# Side-chain replacements in a minibinder for an Anaeromyxobacter hemerythrin domain

The target was a hemerythrin domain-containing protein from Anaeromyxobacter.

Target sequence: MSVEWTRDLALEHEELDHEHALLFARLDAVSALLDTGAPAEIEQAVAALADALVSHLAAEEALMEEAHYPERGRHKSAHELFVADFLRMRAELREEGPTPFVASWLRIRIPEWLRFHIRVNDAPLAAHLARPHPGPQPRPQPRPQPRPQPDDLRPRKRRRRRDGGRPA

Starting minibinder: MKSLKEQLEEVLREFKENSPDEDVPSIPPDTPEIRELIRRGRRLVKKGEKSSDAKVFYLAGQVWIYLQAAQ

This is the structural model for those sequences.
Amino acid sequence: MSVEWTRDLALEHEELDHEHALLFARLDAVSALLDTGAPAEIEQAVAALADALVSHLAAEEALMEEAHYPERGRHKSAHELFVADFLRMRAELREEGPTPFVASWLRIRIPEWLRFHIRVNDAPLAAHLARPHPGPQPRPQPRPQPRPQPDDLRPRKRRRRRDGGRPA
Amino acid sequence: MKSLKEQLEEVLREFKENSPDEDVPSIPPDTPEIRELIRRGRRLVKKGEKSSDAKVFYLAGQVWIYLQAAQ
């Protein structure tokens, strides 16, 4: 199995795609170190991976809160369950070094979890972020007068995936 | 009646039991029983992907990891 980010993972959301590619690059680097690296080098690379992963998941959670994403609770809980298991793997790495359990996490479980998570959780989030809002619904209260005035319907949104003229 | 969570836990256990190292996903032997396990696992993952229960969703991902190794 490849530990590389591939274009079939693209969400057409610039920041998420960039961060996912960086995570896969870190995983590839750690995987290479498992063959030849000293335990301290592997631990340091895994610590850097952990910091990047936690930061990335927090950034997704912030996007979900900002967008009032309906599925944010389940998405955040999936993050928390994975992080708990990841921390158990890190504890074994620290105590026992790069055991077969640790190696399988870094070469298989983390990359495959990311692929599954991107497809099932992040893709619906990215699609939600890219949609223009439905036409005016009773839900929004009249705004006093927005200073900038993005319009709510016409731009067919082919310029960039993240700017499709957010409805006001 | 077994819940979707219990069915996913059961399938995951069966994949682990058929791996030489239960914590390392690997290709199981090609037998009729393993083909049925794979078919059942795929069906349950599709259901788990749509669950509002985060634990069910996480279990679906764990089964999916083993399904990738079985291909």

All structures and binding effects described here were computed by a prediction model, not measured in a laboratory.

## Step 1: V45→I + E49→D

These replacements in binder helix 2 were strongly disfavored by the calculation, and the starting design remained the reference. V45 had only grazed target F116, while E49 had packed against target F116 and V120 and formed a salt bridge with R119. The shorter aspartate may have fallen short of these partners, but the variant had no reliable placement, and neither change was tested alone.

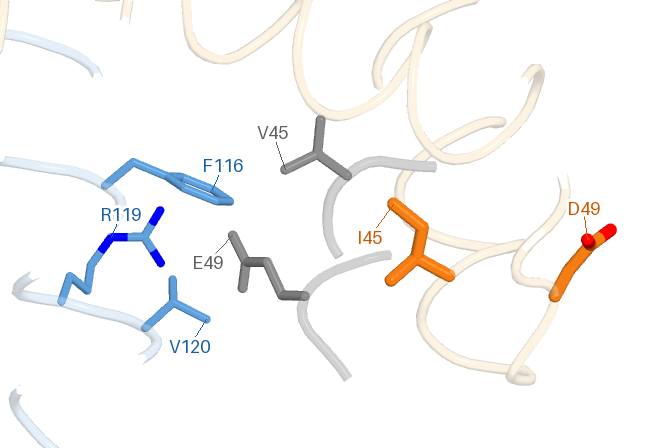
V45→I + E49→D overlaid on the earlier pose near target F116, R119 and V120, with old side chains gray, new ones orange and target residues blue. The close-ups each come from a single predicted structure, whose polar contacts are dashed; the text follows the consensus of the predictions, so the two can differ.

## Step 2: I65→L

Predicted binding was much weaker with this helix 3 replacement, which was discarded. I65 had rested against target R109, and with leucine no dependable complex emerged. The two side chains are isomers, so branching probably mattered here beyond hydrophobicity.

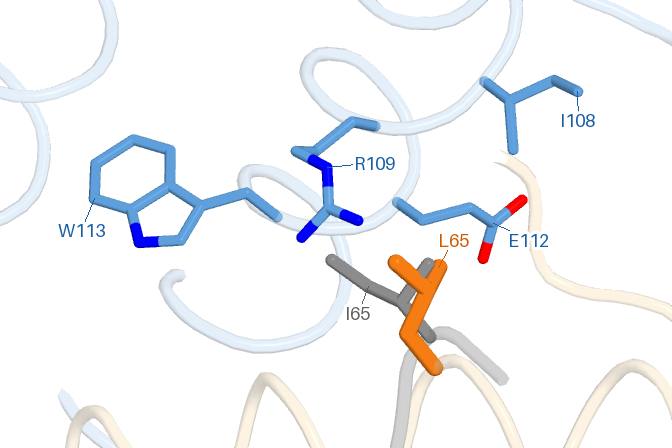
I65→L beside target I108, R109, E112 and W113.

## Step 3: A54→P + F57→L + G61→D

These helix 3 replacements were predicted to be roughly neutral and were not kept. The binder adopted a different pose, in which position 54 lost target S77. F57 had lain among target R74, A78, F116, V120 and N121, whereas L57 met P100 and S104. D61 formed a salt bridge with target R109 and a hydrogen bond with S104, possibly offsetting the losses.

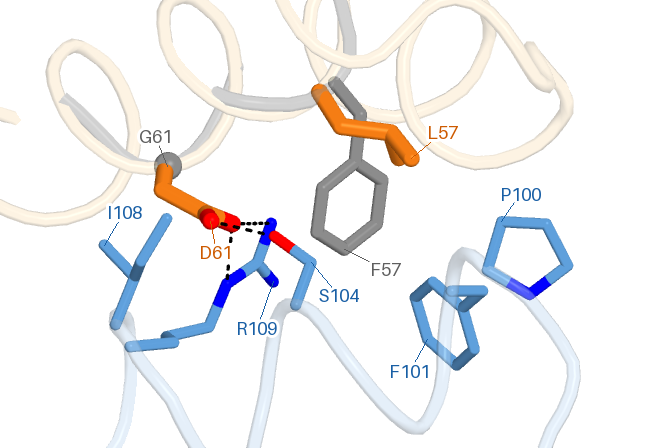
F57→L + G61→D near target P100, F101, S104, I108 and R109, with the old binder overlaid on the new pose.

## Step 4: Y58→K

This helix 3 variant was expected to be a far weaker binder and was dropped. Y58 had packed against target L81, F82 and D85 and hydrogen-bonded to D85. Lysine could in principle pair with that aspartate, but the model found no convincing arrangement, suggesting that charge could not replace the ring.

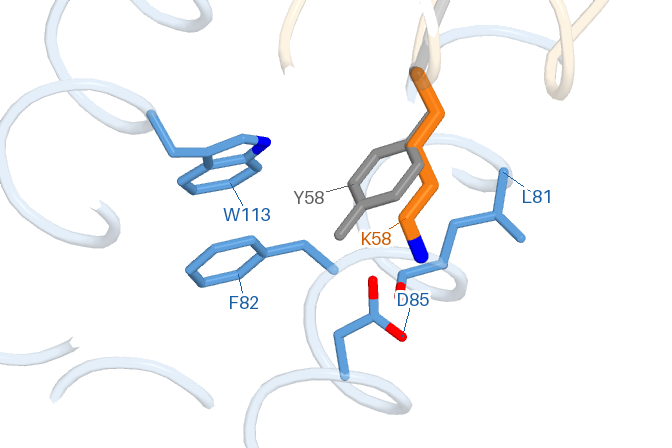
Y58→K overlaid on the earlier pose near target L81, F82, D85 and W113.

## Step 5: W64→Y

The calculation favored this helix 3 replacement, and the variant became the reference. Like tryptophan, tyrosine packed against target E112 and F116. Binder Q68 gained a hydrogen bond to target E112, while binder Y58 lost contact with target F82. The smaller ring may have let this end of the helix settle more comfortably.

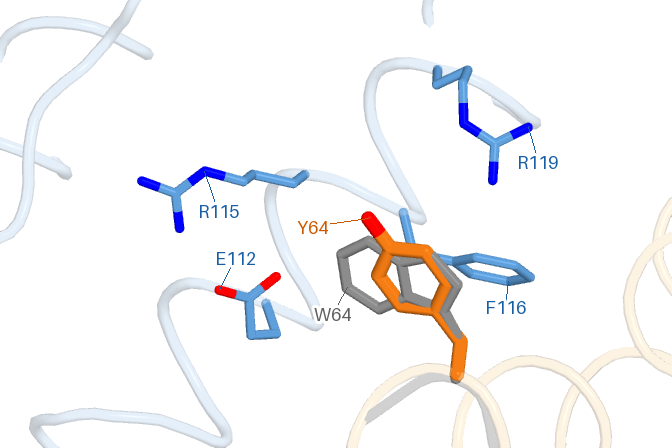
W64→Y near target E112, R115, F116 and R119, with the old binder overlaid on the new pose.

## Step 6: A54→R + G61→S

The predicted effect was positive, and both helix 3 replacements entered the reference. Light touches became packing contacts, R54 with target S77 and S61 with target F116, although binder Q68 lost its hydrogen bond. Serine may have filled a small gap left by glycine, but the two contributions were not separated.

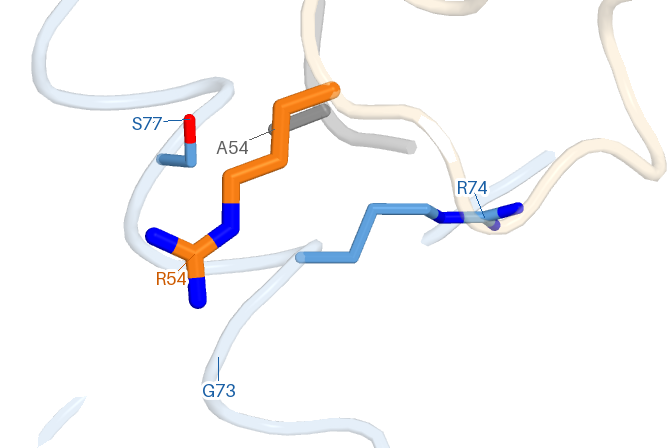
A54→R beside target G73, R74 and S77.

## Step 7: D23→G + K55→E + V56→T

This combination was predicted to be harmless but no improvement, so the reference stood. In the binder loop, position 23 lost its packing against target F101 but kept its hydrogen bond to R109, which used the backbone and needed no side chain. Helix 3 positions 55 and 56 had no lasting target contact before or after.

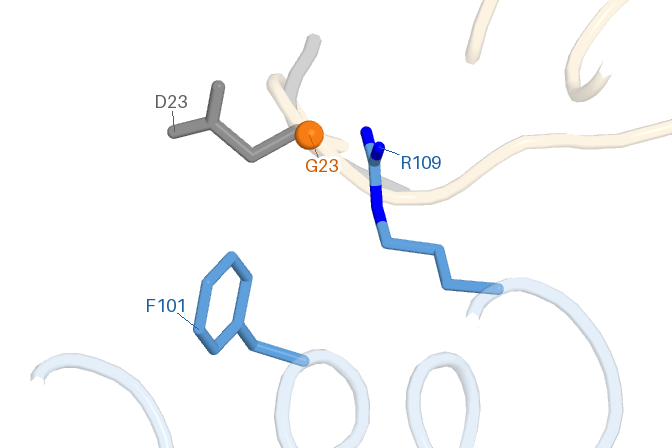
D23→G beside target F101 and R109.

## Step 8: K50→I + Y58→F

Predicted binding was far weaker, and the pair was rejected. K50, in helix 2, had only brushed target R74. Phenylalanine retained the ring at position 58 but lacked the hydroxyl that had bonded to target D85. That loss could explain why no reliable pose was found, although K50→I may have contributed.

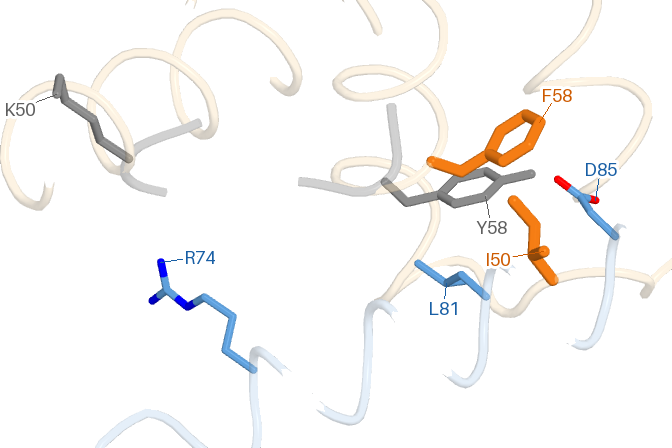
K50→I + Y58→F near target R74, L81 and D85.

## Step 9: F57→Q

This replacement was disfavored by the calculation and set aside. The binder moved to another pose, with Q57 against target S104 instead of the site that F57 had filled between R74, A78, F116, V120 and N121. In this sequence background, the ring apparently helped hold helix 3 in place.

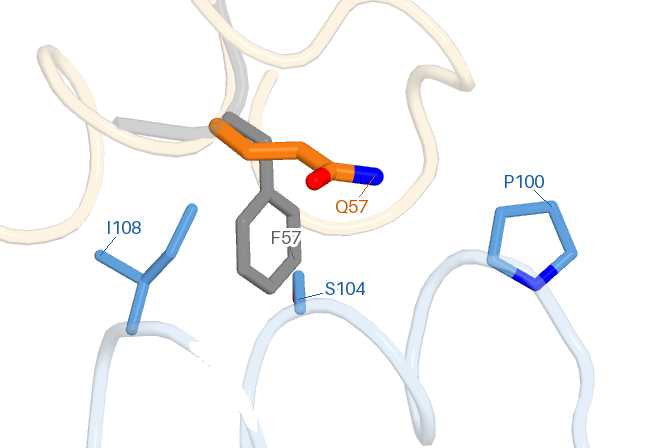
F57→Q near target P100, S104 and I108, with the old binder overlaid on the new pose.

## Step 10: D23→G + R54→A + F57→Q

This variant was expected to be a stronger binder and became the reference. Q57 now stayed against target F116 and V120 and hydrogen-bonded to N121, which phenylalanine's side chain could not do. A54 still met target S77, and G23 kept its backbone bond to R109.

Binder Y58, A60 and I65 gained packing with target F82, F116 and E112, respectively, while binder E49 and S51 lost backbone hydrogen bonds with target R74. The contrast with step 9 suggested that glutamine depended on one or both accompanying replacements.

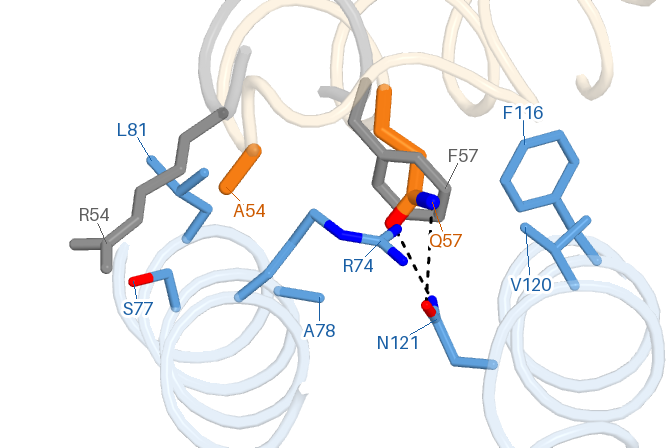
R54→A + F57→Q near target R74, S77, A78, L81, F116, V120 and N121.

## Step 11: P25→D + E49→Y + Y66→V

The predicted effect was strongly negative, and none of these was kept. Loop residue P25 had packed against target R109, and helix 3 residue Y66 had hydrogen-bonded to it; neither successor maintained a target contact. Y49 retained target V120 but lost F116 and the R119 salt bridge. Binder G23, V24 and A60 also lost contacts, so the cost was probably spread over several sites.

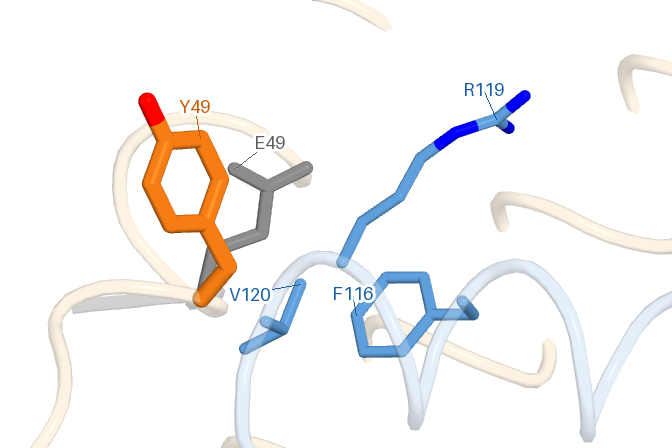
E49→Y beside target F116, R119 and V120.

## Step 12: Y58→M + Y64→R

This pair was predicted to be very harmful and left the reference unchanged. Flexible chains replaced two rings, one against target L81, F82 and D85, the other against E112 and F116. No trustworthy pose remained. Lost aromatic packing was a plausible cause, although it could not be assigned to either position.

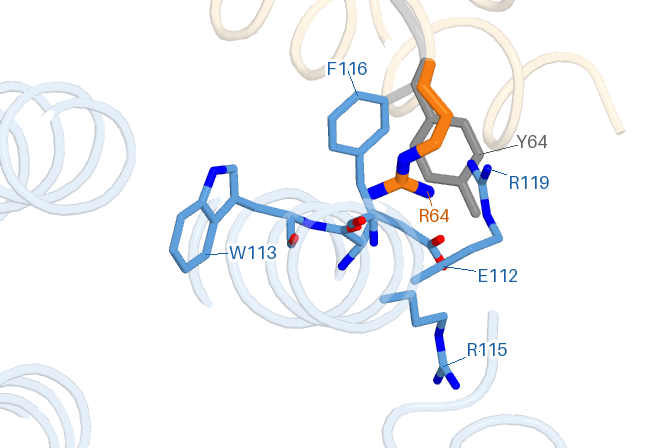
Y64→R overlaid on the earlier pose near target E112, W113, R115, F116 and R119.

## Step 13: Q57→E

Predicted binding was essentially unchanged, and glutamine was retained. The similarly shaped glutamate preserved the contacts with target F116, V120 and N121 and added a salt bridge to R74. The cost of partly burying a charge may have canceled that gain.

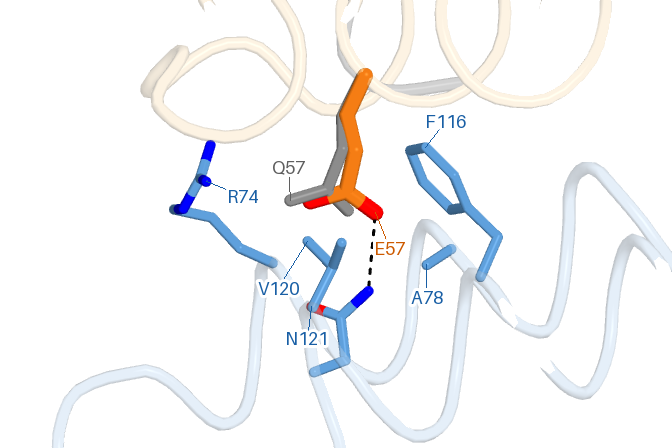
Q57→E among target R74, A78, F116, V120 and N121.

## Step 14: Y58→I

The calculation strongly disfavored this replacement, which was not adopted. Isoleucine packed against target A78 and L81 but lost F82 and D85. As the pose shifted, binder Q57 left target F116 and V120, and binder Q62 lost its bond to target R109. Tyrosine's length and hydroxyl therefore seemed to position the whole helix.

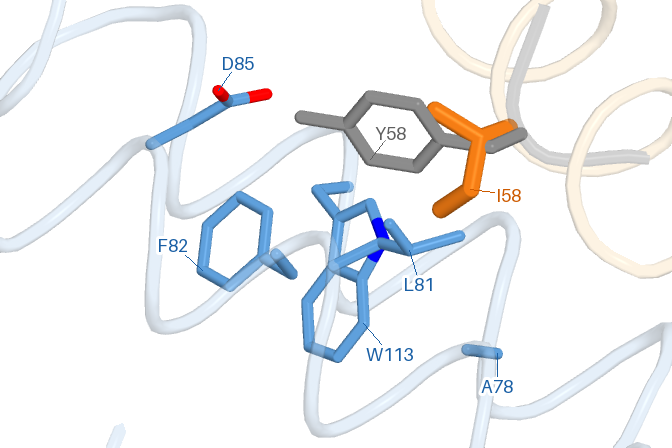
Y58→I near target A78, L81, F82, D85 and W113.

## Step 15: Q62→M

With this helix 3 replacement, the design was expected to be a weaker binder, so Q62 stayed. Its amide had hydrogen-bonded to target R109, whereas methionine only skimmed target I108 in a different pose. A polar group appeared to suit this position better than a hydrophobic chain of similar length.

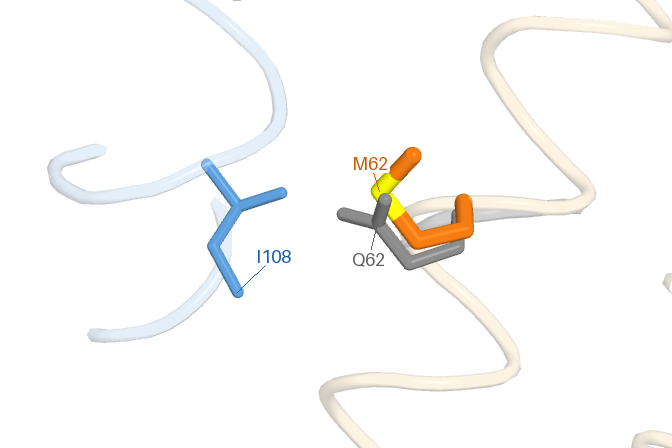
Q62→M near target I108, with the old binder overlaid on the new pose.

## Step 16: S61→M + I65→W

Predicted binding was much weaker, and both replacements were discarded. M61 reached target E112 and W113 as well as F116. W65 left target E112, packed against F82, W105 and R109, and bonded to the R109 backbone. However, binder Q62 and Y66 lost their hydrogen bonds to target R109, and binder A60 left target F116. The added bulk probably displaced more useful interactions than it created.

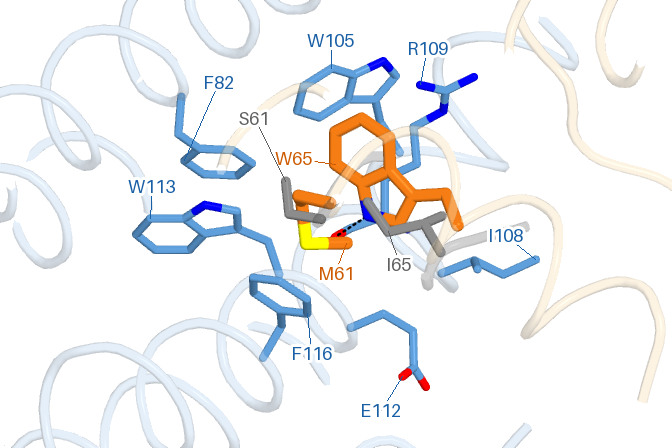
S61→M + I65→W near target F82, W105, I108, R109, E112, W113 and F116.

## Step 17: E22→G

This loop replacement had no appreciable predicted effect and was not carried forward. A marginal contact with target F101 disappeared, while binder D21 gained packing against target P100. The glutamate side chain appeared dispensable.

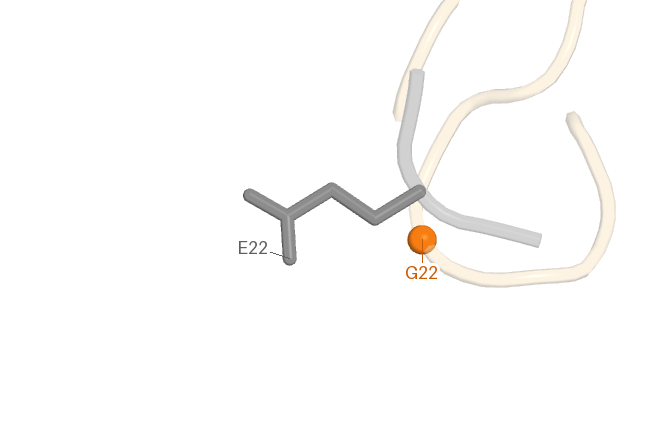
E22→G, with no target residue close enough to be drawn.

## Final design and the target's preferences

The best design came from step 10 and differed from the start by D23→G + F57→Q + G61→S + W64→Y. Its predicted binding was far stronger than that of the starting design, and its interface was modelled with confidence.

Final sequence: MKSLKEQLEEVLREFKENSPDEGVPSIPPDTPEIRELIRRGRRLVKKGEKSSDAKVQYLASQVYIYLQAAQ

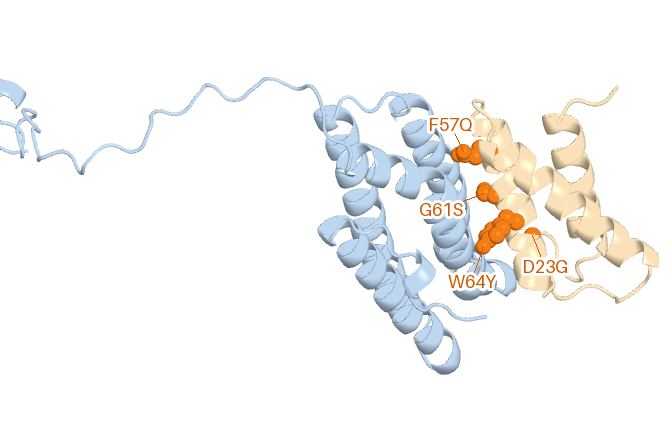
The final complex, with the target pale blue, the binder pale orange and side chains that differ from the start as orange spheres.

The predictions favored an interface carried mainly by binder helix 3. Position 58 called for tyrosine, with its ring against target L81 and F82 and its hydroxyl at D85; every variant that replaced it was strongly disfavored. Target F116 was covered by binder E49, Q57, A60, S61 and Y64, with tyrosine preferred over tryptophan at 64. Position 57 accepted glutamine or glutamate bonded to target N121 in the background containing binder G23 and A54.

Target R109 was the other focus, hydrogen-bonded by binder Q62, Y66 and the G23 backbone and flanked by binder P25 and I65. The calculations supported keeping Q62 polar and I65 as isoleucine. Binder E49 paired with target R119 also appeared worth retaining, although it was never changed alone. The predictions argued against enlarging positions 61 and 65 together or giving up the hydrogen bonds to target D85 and R109 for extra hydrophobic contact.